# Substitutions in an antibody Fv against a Thoeris anti-defense 2-like protein

The target is a Thoeris anti-defense 2-like domain-containing protein from Bacilli.

Target sequence: MNIAEAARISKKTQKGITRKSWTPKGPTILPTNTKSGCIVELYRLHDSLTPRWQPSADDLLADDWEPVGYLDKRD

Starting Fv, numbered sequentially along each chain: VH: QVQLVQSGAEVKKPGASVKVSCKASGYLSTRSQTEWVRQAPRQGLEWMGEIGQRRGSTRLNQKFKDRVTMTRDTSTSTVYMELSSLRSEDTAVYYCARRDLDDLEEYWGQGTLVTVSS VL: DIVMTQTPLSLSVTPGQPASISCRSSQSLENGYVTIALYWYLHKPGQPPQLLIYEVSNRYSGVPDRFSGSGSGTDFTLKISRVEAEDVGVYYCMQSTLPPHTFGGGTKVEIK

Co-folded model of the target and the binder:
């Protein structure tokens, strides 16, 4: 799906999004309306959150975006 | 508004453990991480590790990984750092710091002096 | 571990004069996903560290505009355009790009 479709699911589910080409080792993105903007969670660190994702043009135009199952789960 | 209040100073013998608490008064987002930083006498700042609020996951400085435990109690808004097998070189002021990723505000506790003496 | 090297180790400044502190990392702090996680702190005796600059160049809330940060790659600078008496203390750079998070060795700023 495109980034807008994935972001809408992310807002509803409170789960992150990633690109299929980034899995399993790449980052996960959490879209927010906060000062952090889109938050990055690095794959290997799972709970290490970094603010202000720096997307490329290719990232914005990609059609391989997908929601992640368990990244932003509540306890 | 938001304050981090740490537990009081402690005096310990070598080989003992210490558990320092860090309680937040006021609202903090679940998108927050608590870090622990120490300063030994006449030394610089040293990062010990961090704990995320959402899952309680930790990243520990490998220098301490076998001796440091970090936990949180979400019901009391409290984070704990426990340092075991204390040595004299662990004498330091221990600080907690918490960054709220919703507003990018950063809060520091007042520091906890831990003295390890034989 | 990323080593953060600060220069100078100490600085004695006449009030109202500029000061400049350099921070060099042992490897690039750029990761391709986020802004560079390079921070500047001021540590005064008897107080916890104070955040001054986050992500290289952004002033933290309440920090006067006489403080500015710049840099990229491995080289970073904190500038104080006019040093005031309340600016005395030890300044640290810190990176959080790769664990463990590491501080520079500190730069002590004093008034002449």
């Amino acid at each position: 799906m495109n980034i807008a479709e994935a972001a809408r699911i992310s807002k509803k589910t409170q789960k992150g999004i990633t690109r299929k080409s980034w899995t399993p080792k790449g980052p996960t993105i959490l879209p927010t309306n906060t000062k952090s903007g889109c938050i990055v969670e690095l794959y290997r660190l799972h709970d290490s959150l970094t603010p202000r994702w720096q997307p490329s043009a290719d990232d914005l135009l990609a059609d391989d975006w997908e929601p992640v199952g368990y990244l932003d789960k509540r306890d | 508004q938001v304050q981090l209040v740490q537990s009081g100073a402690e005096v310990k013998k070598p080989g003992a453990s210490v558990k320092v608490s860090c309680k937040a008064s006021g609202y903090l987002s679940t998108r927050s991480q608590t870090e622990w930083v120490r300063q030994a006498p006449r030394q610089g700042l040293e990062w010990m590790g961090e704990i995320g609020q959402r899952r309680g996951s930790t990243r520990l400085n490998q220098k301490f990984k076998d001796r440091v435990t970090m936990t949180r109690d979400t019901s009391t808004s409290t984070v704990y750092m426990e340092l075991s097998s204390l040595r004299s070189e662990d004498t330091a002021v221990y600080y907690c710091a918490r960054r709220d990723l919703d507003d990018l505000e950063e809060y520091w506790g007042q520091g906890t002096l831990v003295t390890v003496s034989s | 571990d990323i080593v953060m090297t600060q220069t100078p180790l100490s600085l004695s400044v006449t009030p109202g004069q500029p000061a400049s502190i350099s921070c060099r990392s042992s490897q690039s702090l750029e990761n391709g996903y986020v802004t560079i996680a390079l921070y500047w702190y001021l540590h005064k005796p008897g107080q916890p560290p104070q955040l001054l600059i986050y992500e290289v160049s952004n002033r933290y809330s309440g920090v006067p505009d006489r403080f500015s940060g710049s840099g990229s790659g491995t080289d970073f600078t904190l500038k104080i355009s006019r040093v005031e008496a309340e600016d005395v203390g030890v300044y640290y750079c810190m990176q959080s790009t790769l664990p463990p998070h590491t501080f520079g060795g500190g730069t002590k700023v004093e008034i002449k």

Every structure here is a computed model, and every binding outcome is a prediction rather than a measurement.

## The target stretch from D47 to Q54

Round 1 tests VH L101W in CDR-H3. The leucine rests against target L49 and P51, and its backbone hydrogen-bonds to target S36. On a quick computational pass, the substitution seems to hurt binding, so the starting design remains the reference, the best design so far. The tryptophan cannot be placed reliably, so contacts offer no explanation, though it may simply be too large.

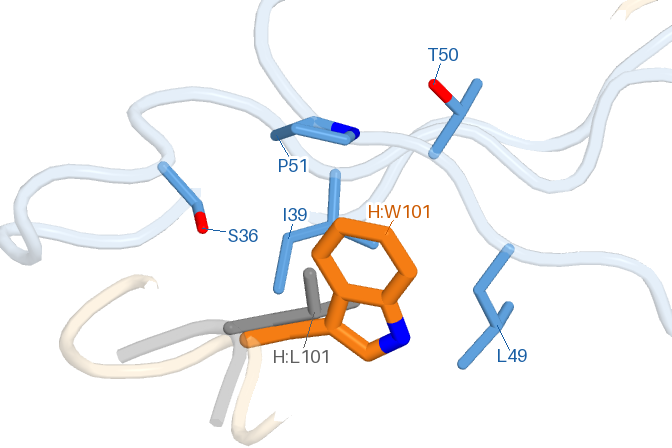
VH L101W near target S36, I39, L49, T50 and P51, with the old side chain gray, the new one orange and target residues blue. Dashes in these pictures mark polar contacts in a single prediction; only those that persist from model to model count as bonds in the text.

Round 2 tries VH S57T in CDR-H2, where serine touches target D47 and hydrogen-bonds to it through its backbone. The substitution is predicted to be roughly neutral for affinity and is not kept. Threonine still touches D47, but both it and VH Q33 lack the hydrogen bonds to that residue. A new salt bridge between VH R55 and target D75 may compensate.

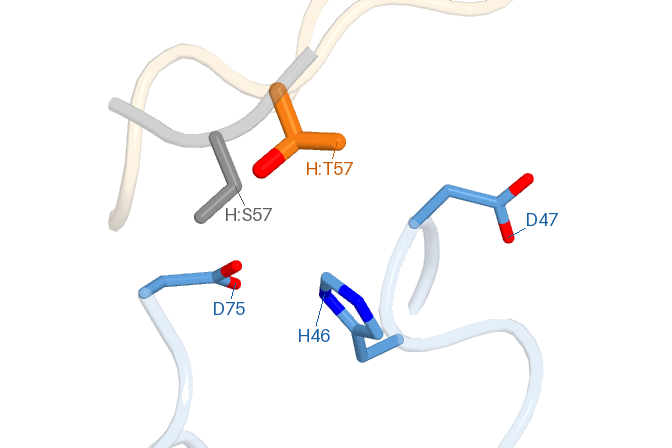
VH S57T with target H46, D47 and D75.

Round 3 combines VH Q33M + VL Y33Q. The CDR-H1 glutamine hydrogen-bonds to the backbone of target D47, while the CDR-L1 tyrosine lies against target P27 and L42 and pairs backbones with Q54. Predicted binding stays put, as does the reference. Methionine meets target L49, and the new VL glutamine keeps the backbone pairing while hydrogen-bonding to target W53. These opposite trades of polar and nonpolar contact may cancel.

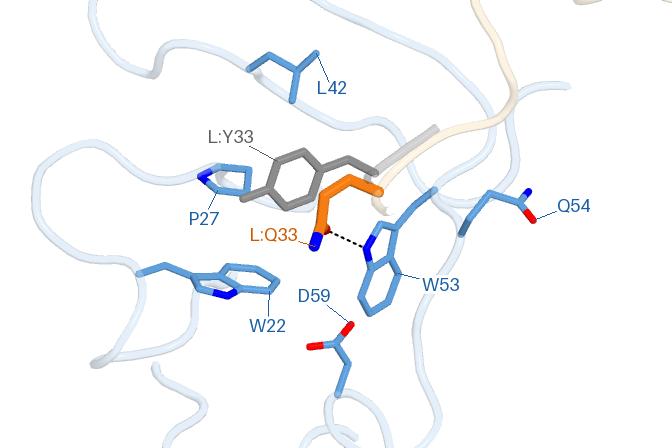
VL Y33Q with target P27, L42, W53 and Q54.

## The VH loops and the neighborhood of target R52

Round 4 makes VH R31Y + VH L104D. The CDR-H1 arginine touches target L30, and the CDR-H3 leucine sits against target K35 and P51. The model output is improved binding, and the pair becomes the reference. Tyrosine spreads over target L30, T32, I39 and L49, while aspartate forms a salt bridge with target R52. A ring plausibly suits that largely nonpolar patch, and an acid the nearby positive charge, but neither can be credited alone.

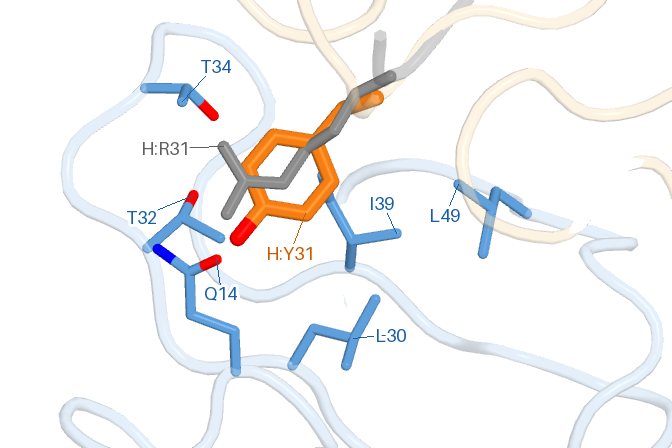
VH R31Y with target L30, T32, T34, I39 and L49.

Round 5 introduces VH G52D in CDR-H2, where glycine only grazes target D47. A quick pass predicts much weaker binding, so glycine stays. The aspartate finds no lasting partner, and links from VH Q33, R54 and R55 to target L49, E41 and D47, respectively, are lost. Added bulk and negative charge beside the acidic D47 probably disturb the loop.

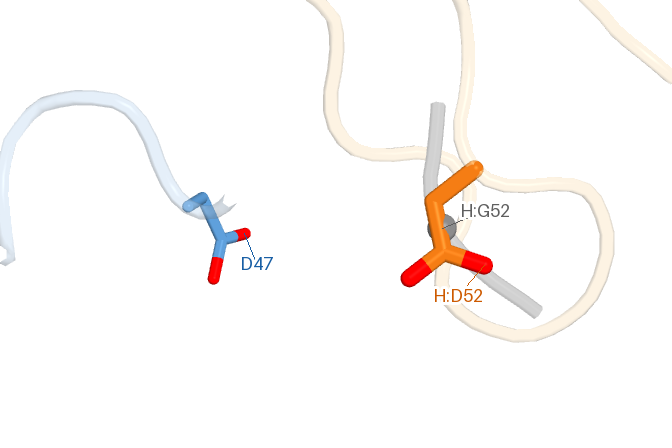
VH G52D with target D47.

Round 6 examines VH D102F in CDR-H3. The aspartate touches target T34 and shares a backbone hydrogen bond with target K35. The substitution reduces predicted affinity and is dropped. Phenylalanine reaches target I39 and K73 instead, while VH Y31 loses target T32 and I39. The new ring may pull its backbone away from K35 and compete with the tyrosine.

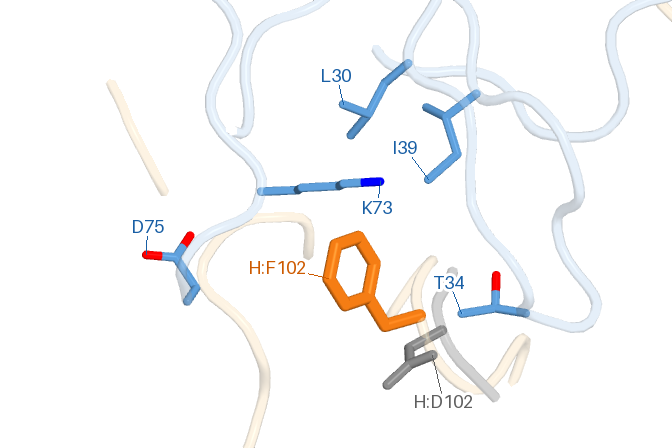
VH D102F with target L30, T34, I39 and K73.

Round 7 turns to VL T35N in CDR-L1, where threonine leans on target Q54. Computed binding goes up, and the variant becomes the reference. Asparagine touches the same residue, so the contacts do not explain the gain.

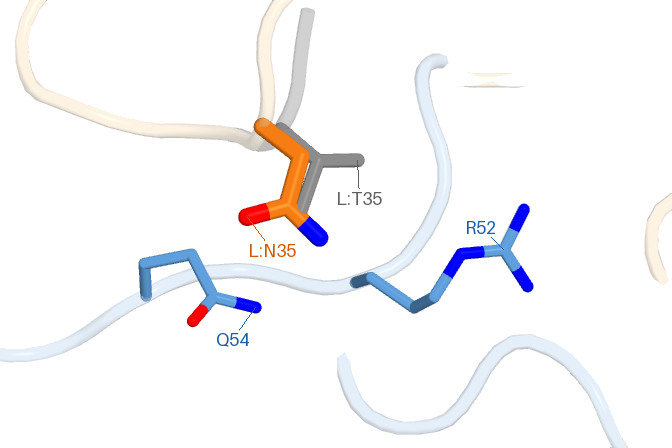
VL T35N with target R52 and Q54.

Round 8 tests VH Y31T, replacing a ring that now covers target L30, T32, T34, I39 and L49. The model reports impaired binding, so tyrosine stays. Threonine reaches only L49, and the backbone bond between VH D102 and target K35 disappears. A small side chain apparently cannot span this patch, and the ring may also help seat CDR-H3.

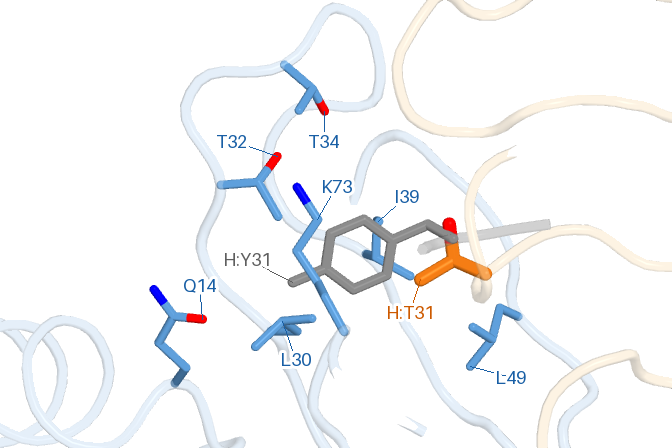
VH Y31T with target L30, T32, T34, I39 and L49.

Round 9 tries VH D104E, lengthening an acid that touches target K35 and forms a salt bridge with target R52. On a quick modeling pass, this seems to hurt binding, and aspartate is retained. Glutamate keeps both contacts and adds a hydrogen bond to target S36, but VH L101 no longer nestles against S36, VH Y31 loses target T34, and VH R59 loses its bond to target H46. The extra length may displace other parts of the interface.

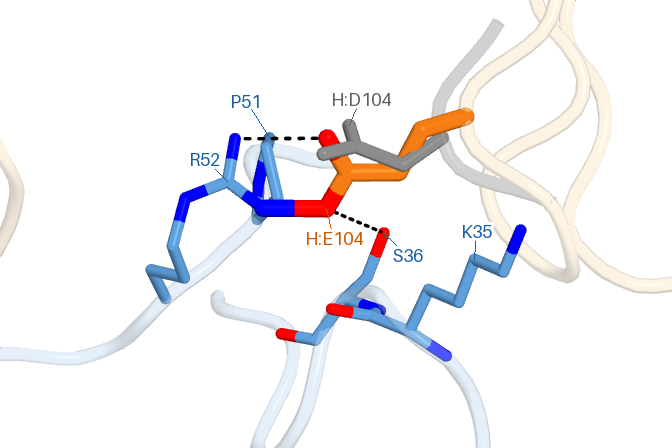
VH D104E with target K35, S36, P51 and R52.

## Around target L42, Y43 and H46

Round 10 pairs VL G32K + VL T97I. The CDR-L1 glycine brushes target Q54, and the CDR-L3 threonine just reaches target Y43. Together the substitutions enhance predicted affinity, and both enter the reference. Isoleucine settles against target L42, its backbone hydrogen-bonding to Y43, while lysine still hardly meets Q54. The added nonpolar contact is a plausible cause, though neither substitution is tested alone.

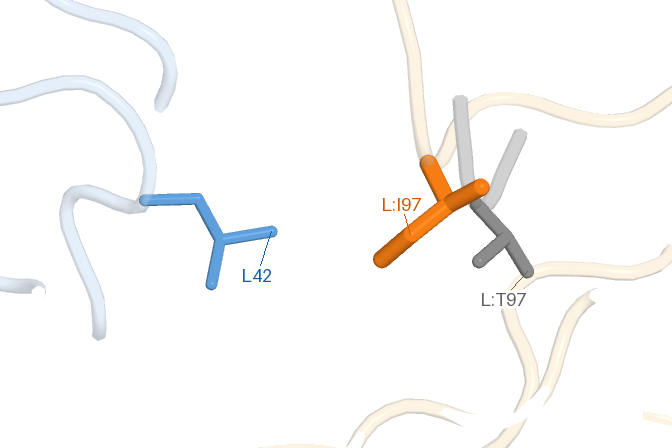
VL T97I with target L42.

Round 11 makes VH R59W in CDR-H2. The arginine lies along target H46, D47 and S48, hydrogen-bonding to the backbones of H46 and D47. Modeled binding goes up, and tryptophan is carried forward. Its ring rests on target Y43 and H46, and hydrogen bonds appear from VH E50, L101 and D104 to target S48, T34 and S36, respectively. A broad aromatic face probably suits these target rings better than a flexible, charged chain.

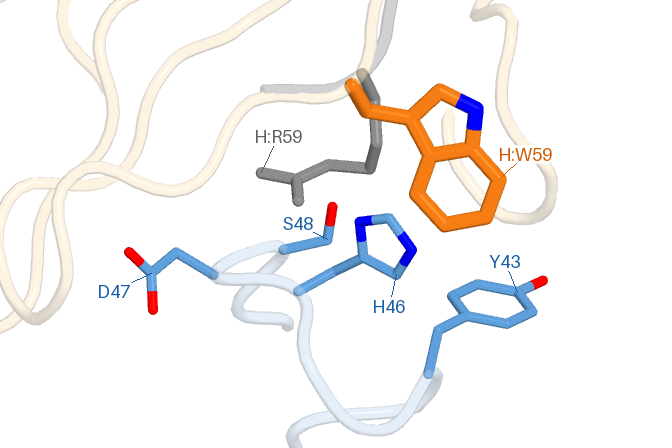
VH R59W with target Y43, H46, D47 and S48.

Round 12 applies VH W59R + VL N35A, replacing the tryptophan on target Y43 and H46 and the asparagine on target Q54. The model output is impaired binding, so the reference stands. Arginine regains its bonds to the target backbone but gives up Y43, and alanine scarcely reaches Q54. Round 11 suggests that the reversal is costly, while the share due to alanine is unknown.

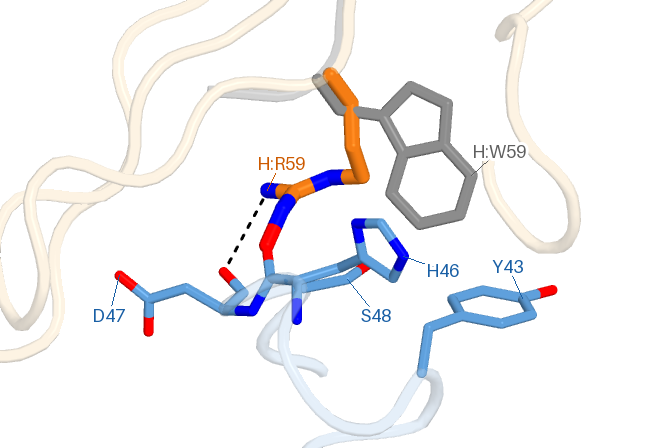
VH W59R with target Y43, H46, D47 and S48.

Round 13 examines VL N31I in CDR-L1, where asparagine only skims target L42. A quick pass predicts weaker binding, and asparagine stays. Isoleucine makes fuller contact with L42, but the VH L101 backbone loses its bond to target T34. That loss on the other chain might matter, though the contacts give no clear explanation.

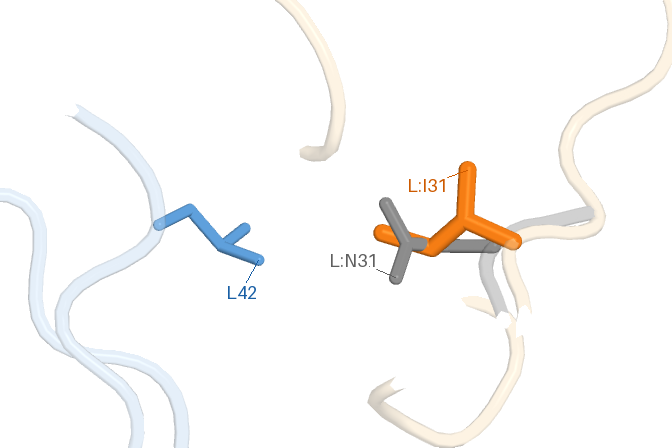
VL N31I with target L42.

## Target P27, R52 and the T34 loop

Round 14 combines VL Y33H + VL E55D. The tyrosine contacts target W22, P27 and L42 and pairs backbones with Q54, while the CDR-L2 glutamate lies against target R52 in a salt bridge. The substitutions reduce predicted affinity and are set aside. Histidine loses L42, and aspartate keeps the salt bridge without the close packing. Hydrogen bonds from CDR-H3 to target T34 and S36 also vanish. Either shorter side chain could be loosening the fit.

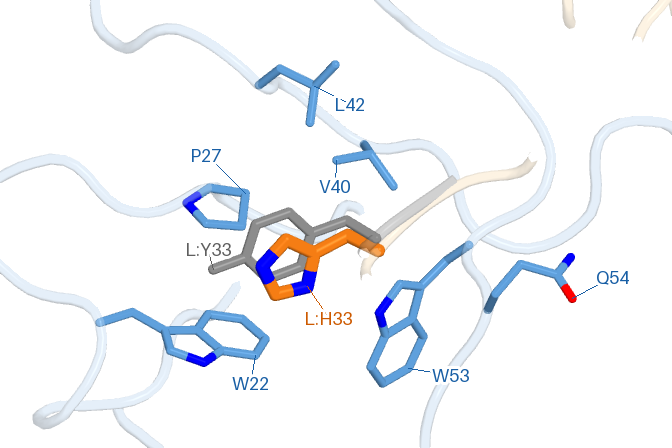
VL Y33H with target W22, P27, L42 and Q54.

Round 15 tests VH T34D + VH D102E. The CDR-H1 threonine has no persistent target contact, while the aspartate touches target T34 and pairs backbones with target K35. Predicted binding stays about level, and the reference is unchanged. VH D34 also finds no partner, and glutamate loses target T34 but keeps the K35 bond. Read alongside round 6, this suggests that the backbone bond matters more than the exact length of the acid.

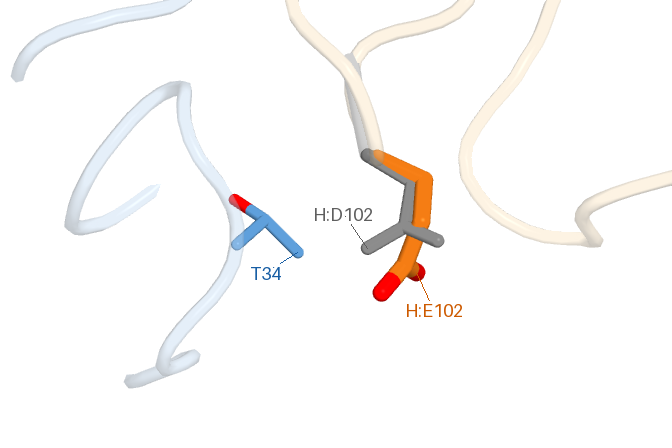
VH D102E with target T34.

## The whole interface

The best design is the reference from round 11, which is predicted to bind far better than the start. It carries VH R31Y + R59W + L104D and VL G32K + T35N + T97I.

Its sequence: VH: QVQLVQSGAEVKKPGASVKVSCKASGYLSTYSQTEWVRQAPRQGLEWMGEIGQRRGSTWLNQKFKDRVTMTRDTSTSTVYMELSSLRSEDTAVYYCARRDLDDDEEYWGQGTLVTVSS VL: DIVMTQTPLSLSVTPGQPASISCRSSQSLENKYVNIALYWYLHKPGQPPQLLIYEVSNRYSGVPDRFSGSGSGTDFTLKISRVEAEDVGVYYCMQSILPPHTFGGGTKVEIK

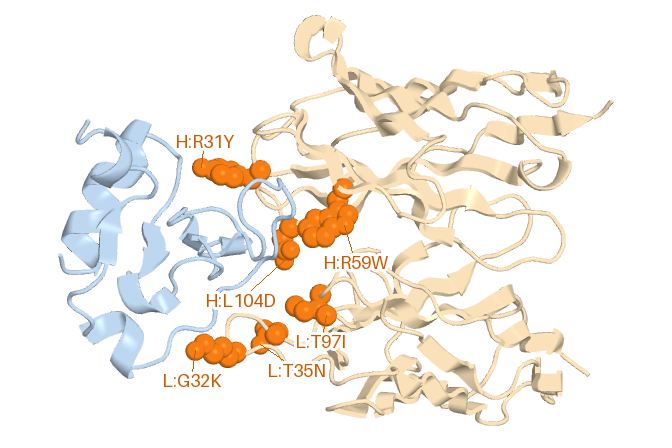
The whole final complex, with the target pale blue, the binder pale orange and side chains that differ from the start as orange spheres.

The predictions favor large aromatic side chains at VH 31, where tyrosine covers the patch around target L30, I39 and L49, and at VH 59, where tryptophan meets target Y43 and H46. In CDR-H3, they favor leucine at VH 101, an acid at VH 102 with its backbone bonded to target K35, and aspartate over glutamate at VH 104, facing target R52. VH R54 and R55, never varied, supply positive charge for the acidic site formed by target E41 and D47.

On VL, the models prefer asparagine to threonine at position 35. They also favor VL Y33 against target W22, P27 and L42, VL E55 against target R52, and VL K32 with I97, although that evidence comes only from paired substitutions.

Above all, the predictions argue against crowding VH G52 with an acid. They also disfavor bulky rings at VH 101 and 102, a small side chain at VH 31, and isoleucine at VL 31. A new local contact often fails to improve predicted binding when the CDR-H3 contacts with target T34, K35 and S36 slip at the same time.